Engineer: The target is a DUF6985 domain-containing protein from Gemmatimonadaceae, possibly just one domain of it: MGLFGPDPYTDAHFGVFTRRRGVWIARTALPGLGTVELCVAGDRKAPNQPSLALAHEAALQYRALREEIGRLLFEHLEPYADAVREGELEADAFNPAALRGPDDVWSHVEVLAVHVDTARQSFPIEVQVQVAWDEEHTLGLRIRDGRLVELCGSVLPPSA

The starting design is a 64-residue minibinder: NDEEIRRVEEILRVLRAALANMTIHVDPSAVSREEMADERRRWRFLARLWPRYKKRYRQLRRRQ

How does it sit on the target?

Analyst: Every structure here, and every verdict on whether binding rises, falls or holds, is computed rather than measured. The binder's first helix meets the target's loops around Glu136, His137 and Ser154. Binder residues 22 to 27, a short strand and its flanking loops, make backbone hydrogen bonds to target Val149, Leu151 and Gly153. The second helix lies along the target helix bearing Glu75, Pro79 and Tyr80, and its arginines pair with the target's Glu75, Glu86 and Glu88.

Engineer: For binding to the target, is the A47V variant an upgrade or a downgrade?

Analyst: A predicted downgrade. In the binder's second helix, Val47 rests on target Pro79 and Tyr80 as alanine does, but binder Arg44 loses its salt bridge to Glu75, and Arg48 loses contact with Pro79 and Asp82. The branched side chain may be too bulky for the helices to sit as closely.

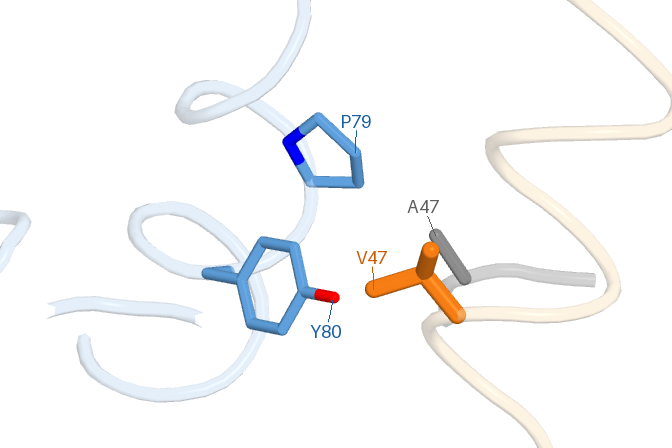
A47V beside target Pro79 and Tyr80, with the old side chain gray, the new one orange and the target's residues blue. Only one of the repeated predictions is pictured each time, with dashes for its possible hydrogen bonds; a bond that most other predictions lack is treated as absent in the text.

Engineer: Does A47S disrupt the binder's association with the target?

Analyst: Yes, the prediction is weaker association. Ser47 keeps target Pro79 but loses Tyr80, and binder Trp43 comes off Pro79. Serine is small, so the likelier problem is a polar hydroxyl against two largely nonpolar rings. Ala47 stays.

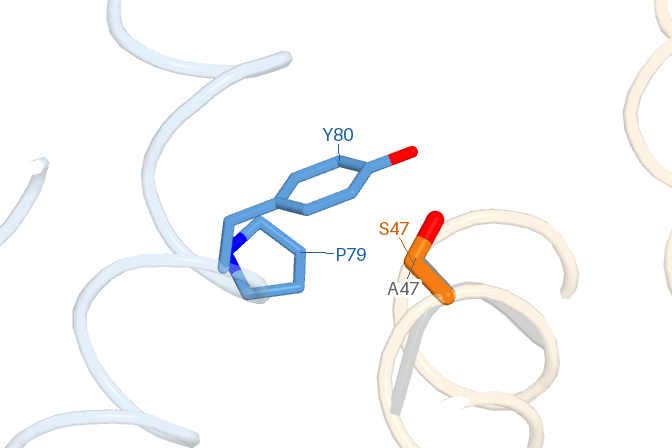
A47S with target Pro79 and Tyr80.

Engineer: Claim: a variant with D27E and A47S binds about as well as the best design so far. True or false?

Analyst: False; it is predicted to bind worse. In the loop after the binder's strand, Glu27 gains a salt bridge to target Arg147 and still touches Val149, but loses the backbone hydrogen bond Asp27 makes there. Ser47 again loses Tyr80. Since A47S is unfavorable alone, D27E need not be to blame.

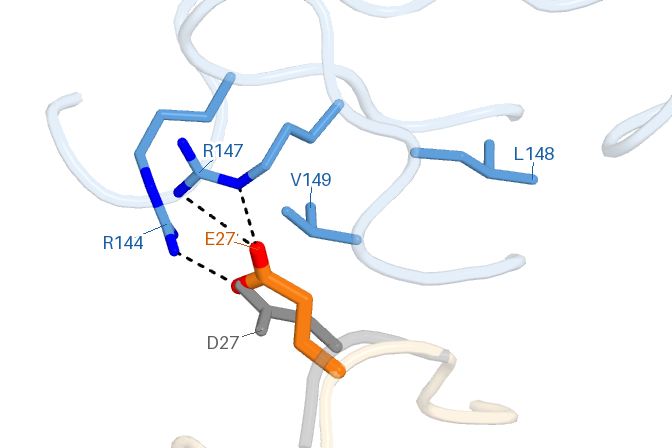
D27E near target Arg144, Arg147 and Val149.

Engineer: Would R16K tighten or loosen the grip on the target?

Analyst: Neither, by the prediction. In the first helix, lysine keeps arginine's positive charge, its salt bridge to target Glu136 and its backbone hydrogen bond to His137. Binder Lys55 slips off Glu88 at no evident cost. A tie leaves the best design so far unchanged.

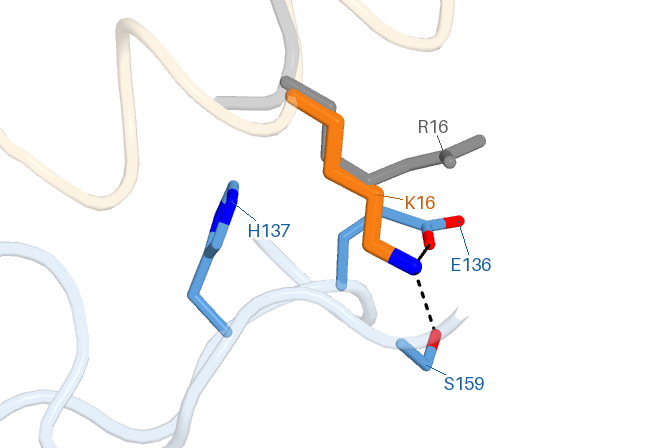
R16K with target Glu136, His137 and Ser159.

Engineer: Is A17E together with I24L an upgrade or a downgrade?

Analyst: A sideways move in predicted binding. In the first helix, Glu17 gives up alanine's contact with target Pro158. On the strand, Leu24 keeps the packing and backbone bond with Leu151 and also reaches Leu72. Elsewhere, binder Leu19 loses His137, Arg40 stops packing on Glu75, and Arg44 loses its salt bridge there. Gains and losses may cancel.

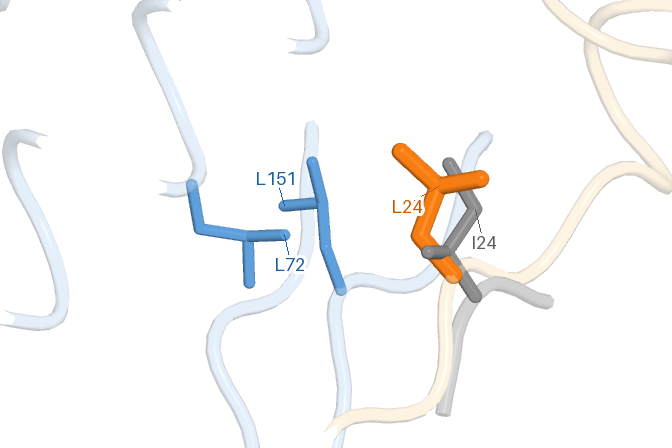
I24L with target Leu72 and Leu151.

Engineer: Do D27E and R40E together disrupt the association?

Analyst: Yes, predicted binding is far worse, and the binder no longer settles reliably on the target, so no new contacts can be described. In the starting design, Asp27 bonds to target Val149, and Arg40 in the second helix forms a salt bridge with Glu75. Glutamate at 40 would put like charges face to face. That is a plausible cause, but the two edits are not separated.

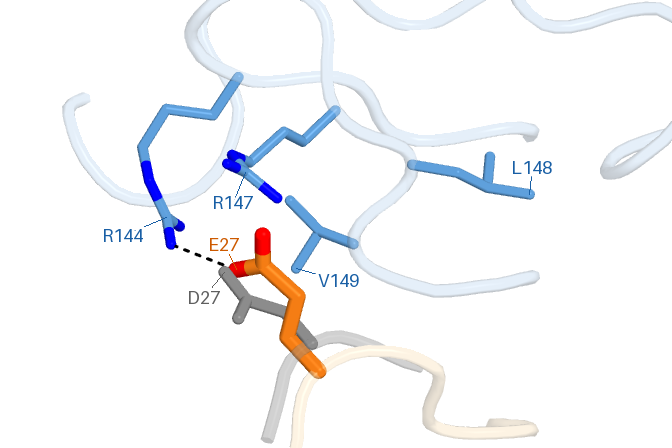
D27E with target Arg144, Arg147, Leu148 and Val149.

Engineer: Claim: the W43F variant and the best design so far bind about equally. True or false?

Analyst: False; the variant is predicted to bind better. In the second helix, Trp43 lies against target His76, Pro79 and Tyr80, while Phe43 keeps only the first two. Binder Arg44 also loses its bridge to Glu75, and Lys55 its contact with Glu88. These losses don't explain the gain, though the smaller ring may fit more comfortably. W43F is carried forward in the best design so far.

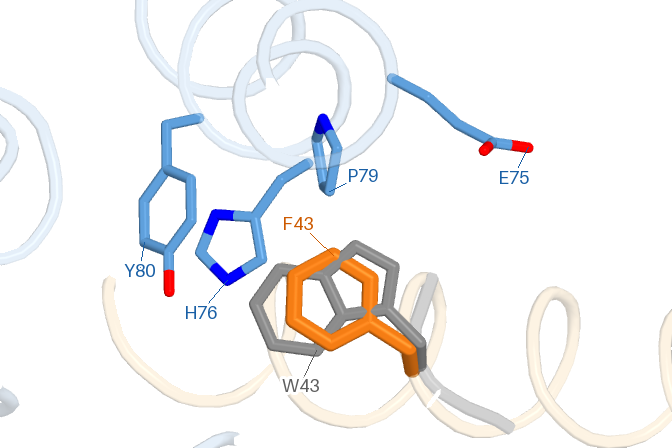
W43F among target Glu75, His76, Pro79 and Tyr80.

Engineer: Would A17L tighten or loosen the grip?

Analyst: Neither is expected. Binder Ala17 now only grazes target Pro158, and leucine reaches far enough to pack against it. That extra nonpolar contact seems to be worth little, so alanine stays.

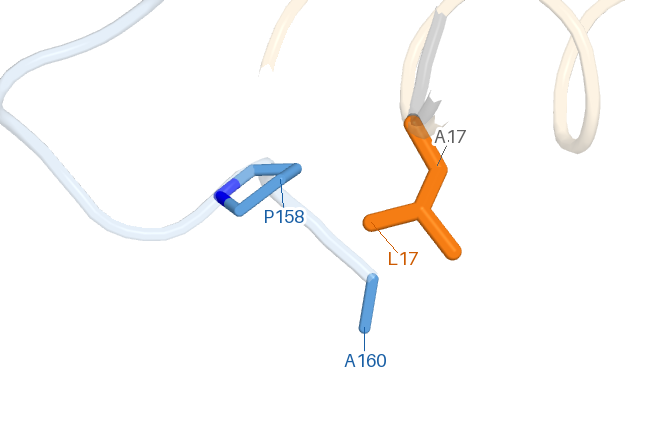
A17L near target Pro158 and Ala160.

Engineer: Is the A17V variant an upgrade or a downgrade?

Analyst: Neither; predicted binding is level. Valine also makes fuller contact with target Pro158 than alanine does, and binder Lys55 regains Glu88. As with leucine, covering this proline brings no clear benefit.

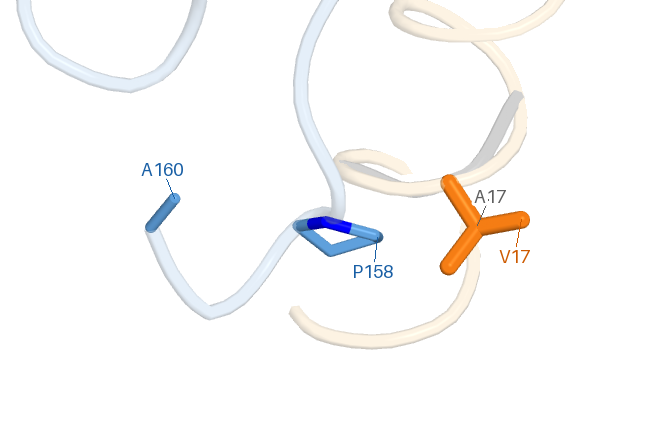
A17V beside target Pro158 and Ala160.

Engineer: Do A20G and R44Y together disrupt the association?

Analyst: No, they are predicted to promote it. In the first helix, Gly20 keeps alanine's backbone bond to target Ser154 and adds one to His137, perhaps because losing the methyl lets the backbone approach. In the second helix, Arg44, which by now pairs with Glu78, becomes a tyrosine that packs on Pro79 and Asp82 and hydrogen bonds to Asp82. A ring with a hydroxyl plausibly suits a proline beside an acid. Binder His25 loses its hydrogen bond to Glu150. Neither edit can be credited alone, and both join W43F in the best design so far.

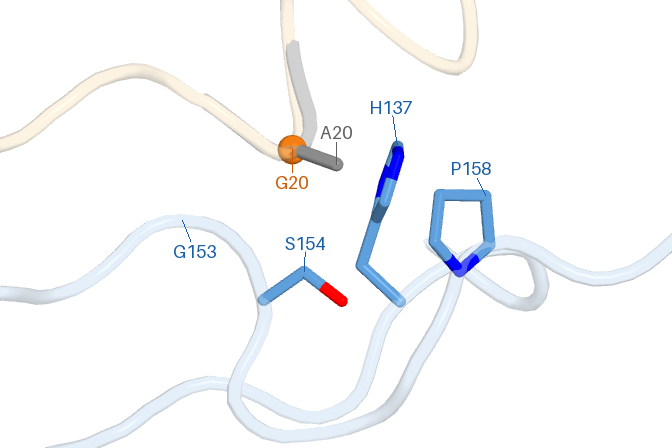
A20G with target His137, Gly153, Ser154 and Pro158.

Engineer: Claim: the F43H variant binds about as well as the best design so far. True or false?

Analyst: True, as predicted here. His43 still packs on target His76 and adds a hydrogen bond to it, but loses phenylalanine's contact with Pro79. The polar bond may offset the lost packing. Phe43 remains.

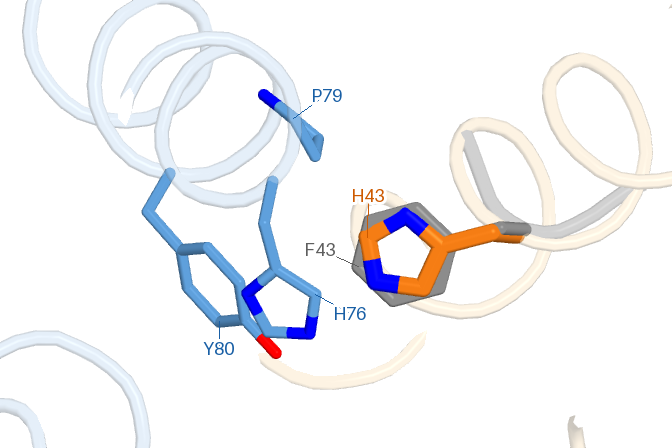
F43H with target His76, Pro79 and Tyr80.

Engineer: Would H25R tighten or loosen the grip?

Analyst: Neither, according to the model. On the binder's strand, histidine and arginine both just brush target Val149 and Glu150, so the added positive charge forms no salt bridge despite the nearby acid. Binder Leu19 loses His137 without an evident penalty.

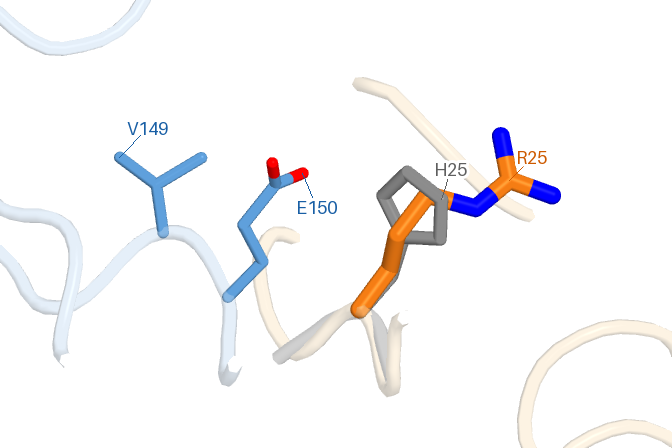
H25R near target Val149 and Glu150.

Engineer: Is R16S with L19I an upgrade or a downgrade?

Analyst: A sideways move in the prediction. Both lie in the first helix. Ser16 gives up arginine's packing and salt bridge with target Glu136 and its bond to the Ser159 backbone, but hydrogen bonds to Glu136 and His137 and keeps the backbone bond. Ile19 packs on His137 as leucine does. Binder Gly20 loses its His137 bond, while Arg62 gains a salt bridge to Glu90. In this combination, position 16 apparently manages without a charge.

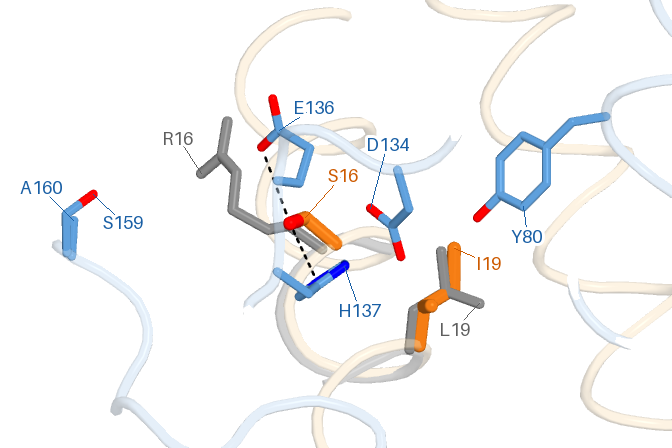
R16S and L19I near target Glu136, His137 and Ser159.

Engineer: Does T23V disrupt the association?

Analyst: No, predicted association is unaffected. On the binder's strand, threonine and valine both rest against target Glu150. Their branched shapes are similar, which suggests the hydroxyl adds little.

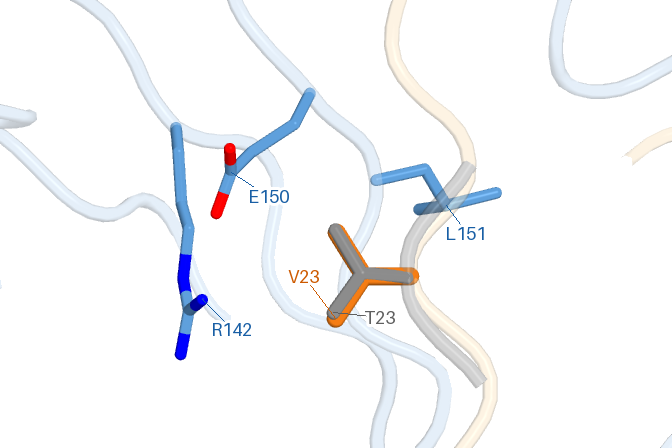
T23V with target Arg142, Glu150 and Leu151.

Engineer: Claim: the D27Y variant and the best design so far bind about equally. True or false?

Analyst: True, the predictions are about equal. Binder Asp27 now forms salt bridges with target Arg144 and Arg147, besides its backbone bond and packing with Val149. Tyrosine retains only the packing. The contacts don't explain why so much can go at so little cost.

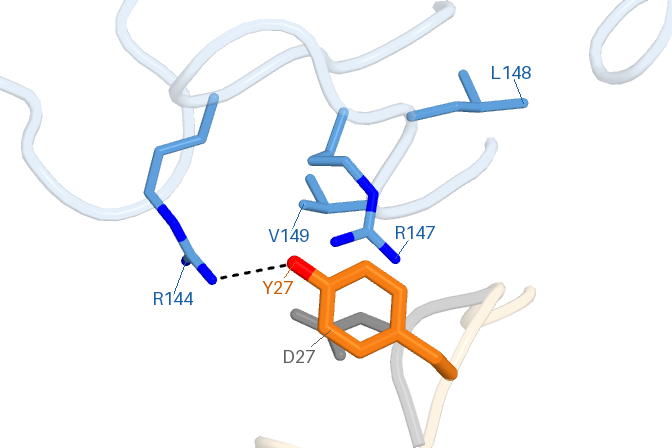
D27Y with target Arg144, Arg147 and Val149.

Engineer: Would Q59E tighten or loosen the grip?

Analyst: Neither, the model suggests. Position 59 lies toward the end of the binder's second helix, and neither glutamine nor glutamate holds a contact with the target. The new negative charge is probably too far away to matter.

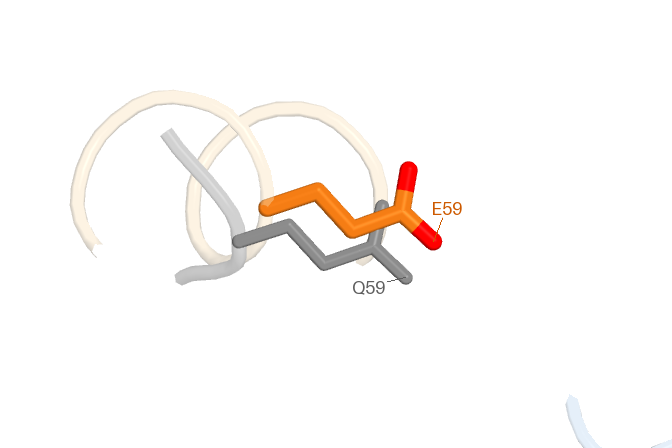
Q59E, with no target residue close enough to be drawn.

Engineer: Is A17D with F43H an upgrade or a downgrade?

Analyst: Neither; computed binding holds. Binder Ala17 has no lasting contact at this stage, and aspartate only skims target Pro158. His43 again trades Pro79 packing for a hydrogen bond to His76. F43H alone is a tie too, so the acid at 17 appears tolerated.

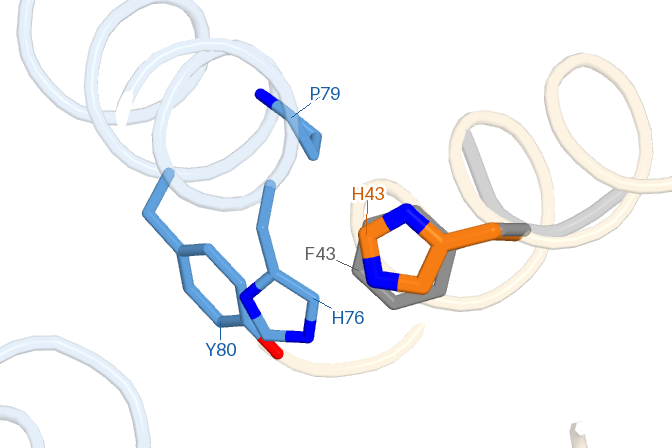
F43H beside target His76, Pro79 and Tyr80.

Engineer: Do R16T and A47L together disrupt the association?

Analyst: Yes, association is predicted to weaken. Thr16 keeps the packing on target Glu136 and the backbone bond to His137, but loses the salt bridge and the bond to Ser159. Leu47 touches Pro79 and Tyr80 as alanine does. Binder Pro51 gains Glu88, and Leu19 loses His137. Given the result with valine, crowding at 47 is a reasonable suspect, though R16T may contribute.

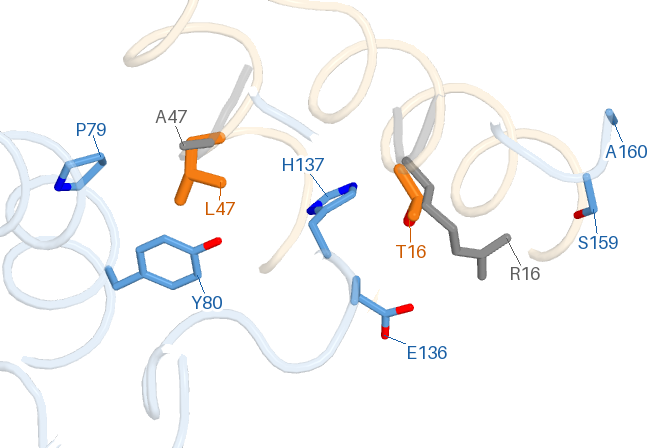
R16T and A47L with target Pro79, Tyr80, Glu136 and His137.

Engineer: Claim: the R40K variant binds about as well as the best design so far. True or false?

Analyst: True; predicted binding is about the same. Lys40 loses arginine's packing against target Glu75 but keeps the salt bridge, which suggests the charge matters more than the shape. Arg40 is retained.

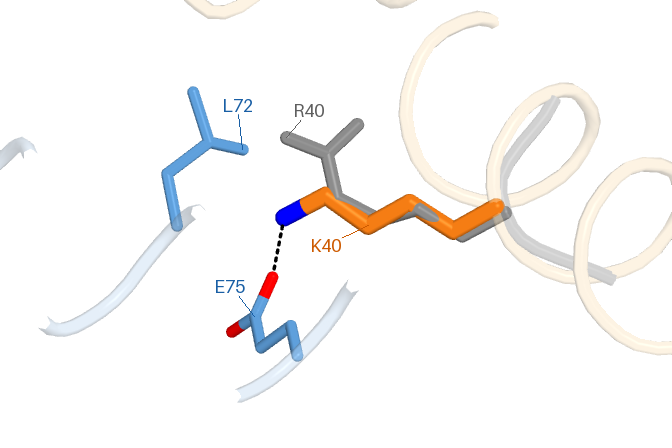
R40K with target Leu72 and Glu75.

Engineer: Which design is best overall?

Analyst: The one carrying A20G, W43F and R44Y. It has a confidently modelled interface and is predicted to bind far better than the start: NDEEIRRVEEILRVLRAALGNMTIHVDPSAVSREEMADERRRFYFLARLWPRYKKRYRQLRRRQ

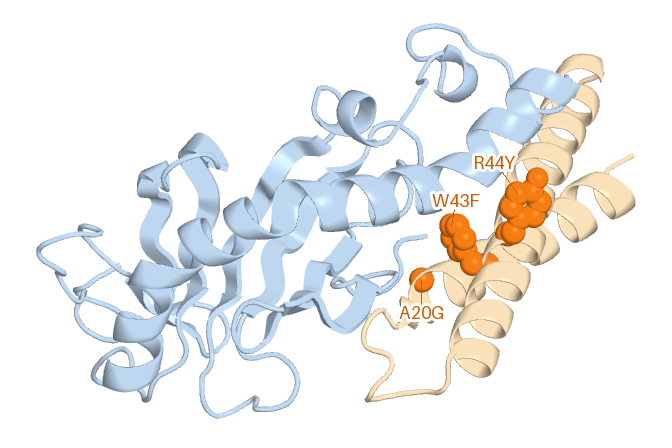
The final complex, with the target pale blue, the binder pale orange and the side chains that differ from the start as orange spheres.

Engineer: What does this target want from a binder?

Analyst: The predictions favor a helix fitted closely around target Pro79. Binder position 47 does best as alanine, small and nonpolar. At 43, phenylalanine is favored over tryptophan, and histidine does about as well as phenylalanine. Tyr44 against Pro79 and Asp82 is favored together with Gly20 beside His137 and Ser154.

The models also keep backbone bonds from binder Met22, Ile24 and Val26 to target Gly153, Leu151 and Val149, with Val26 supplying nonpolar packing. Positive side chains face the target's acids: arginine or lysine at 40 for Glu75, and Arg48 and Arg52 for Glu86 and Glu88. Binder Trp50 and Pro51 add packing. Met22, Val26, Arg48, Trp50, Pro51 and Arg52 are never edited, so their importance rests on contacts alone.

Position 16 accepts arginine or lysine, or serine alongside Ile19, and the edits at 17, 23, 25 and 59, like tyrosine at 27, change little. The predictions argue against bulk or a hydroxyl at 47, and most strongly against glutamate at 40 combined with glutamate at 27.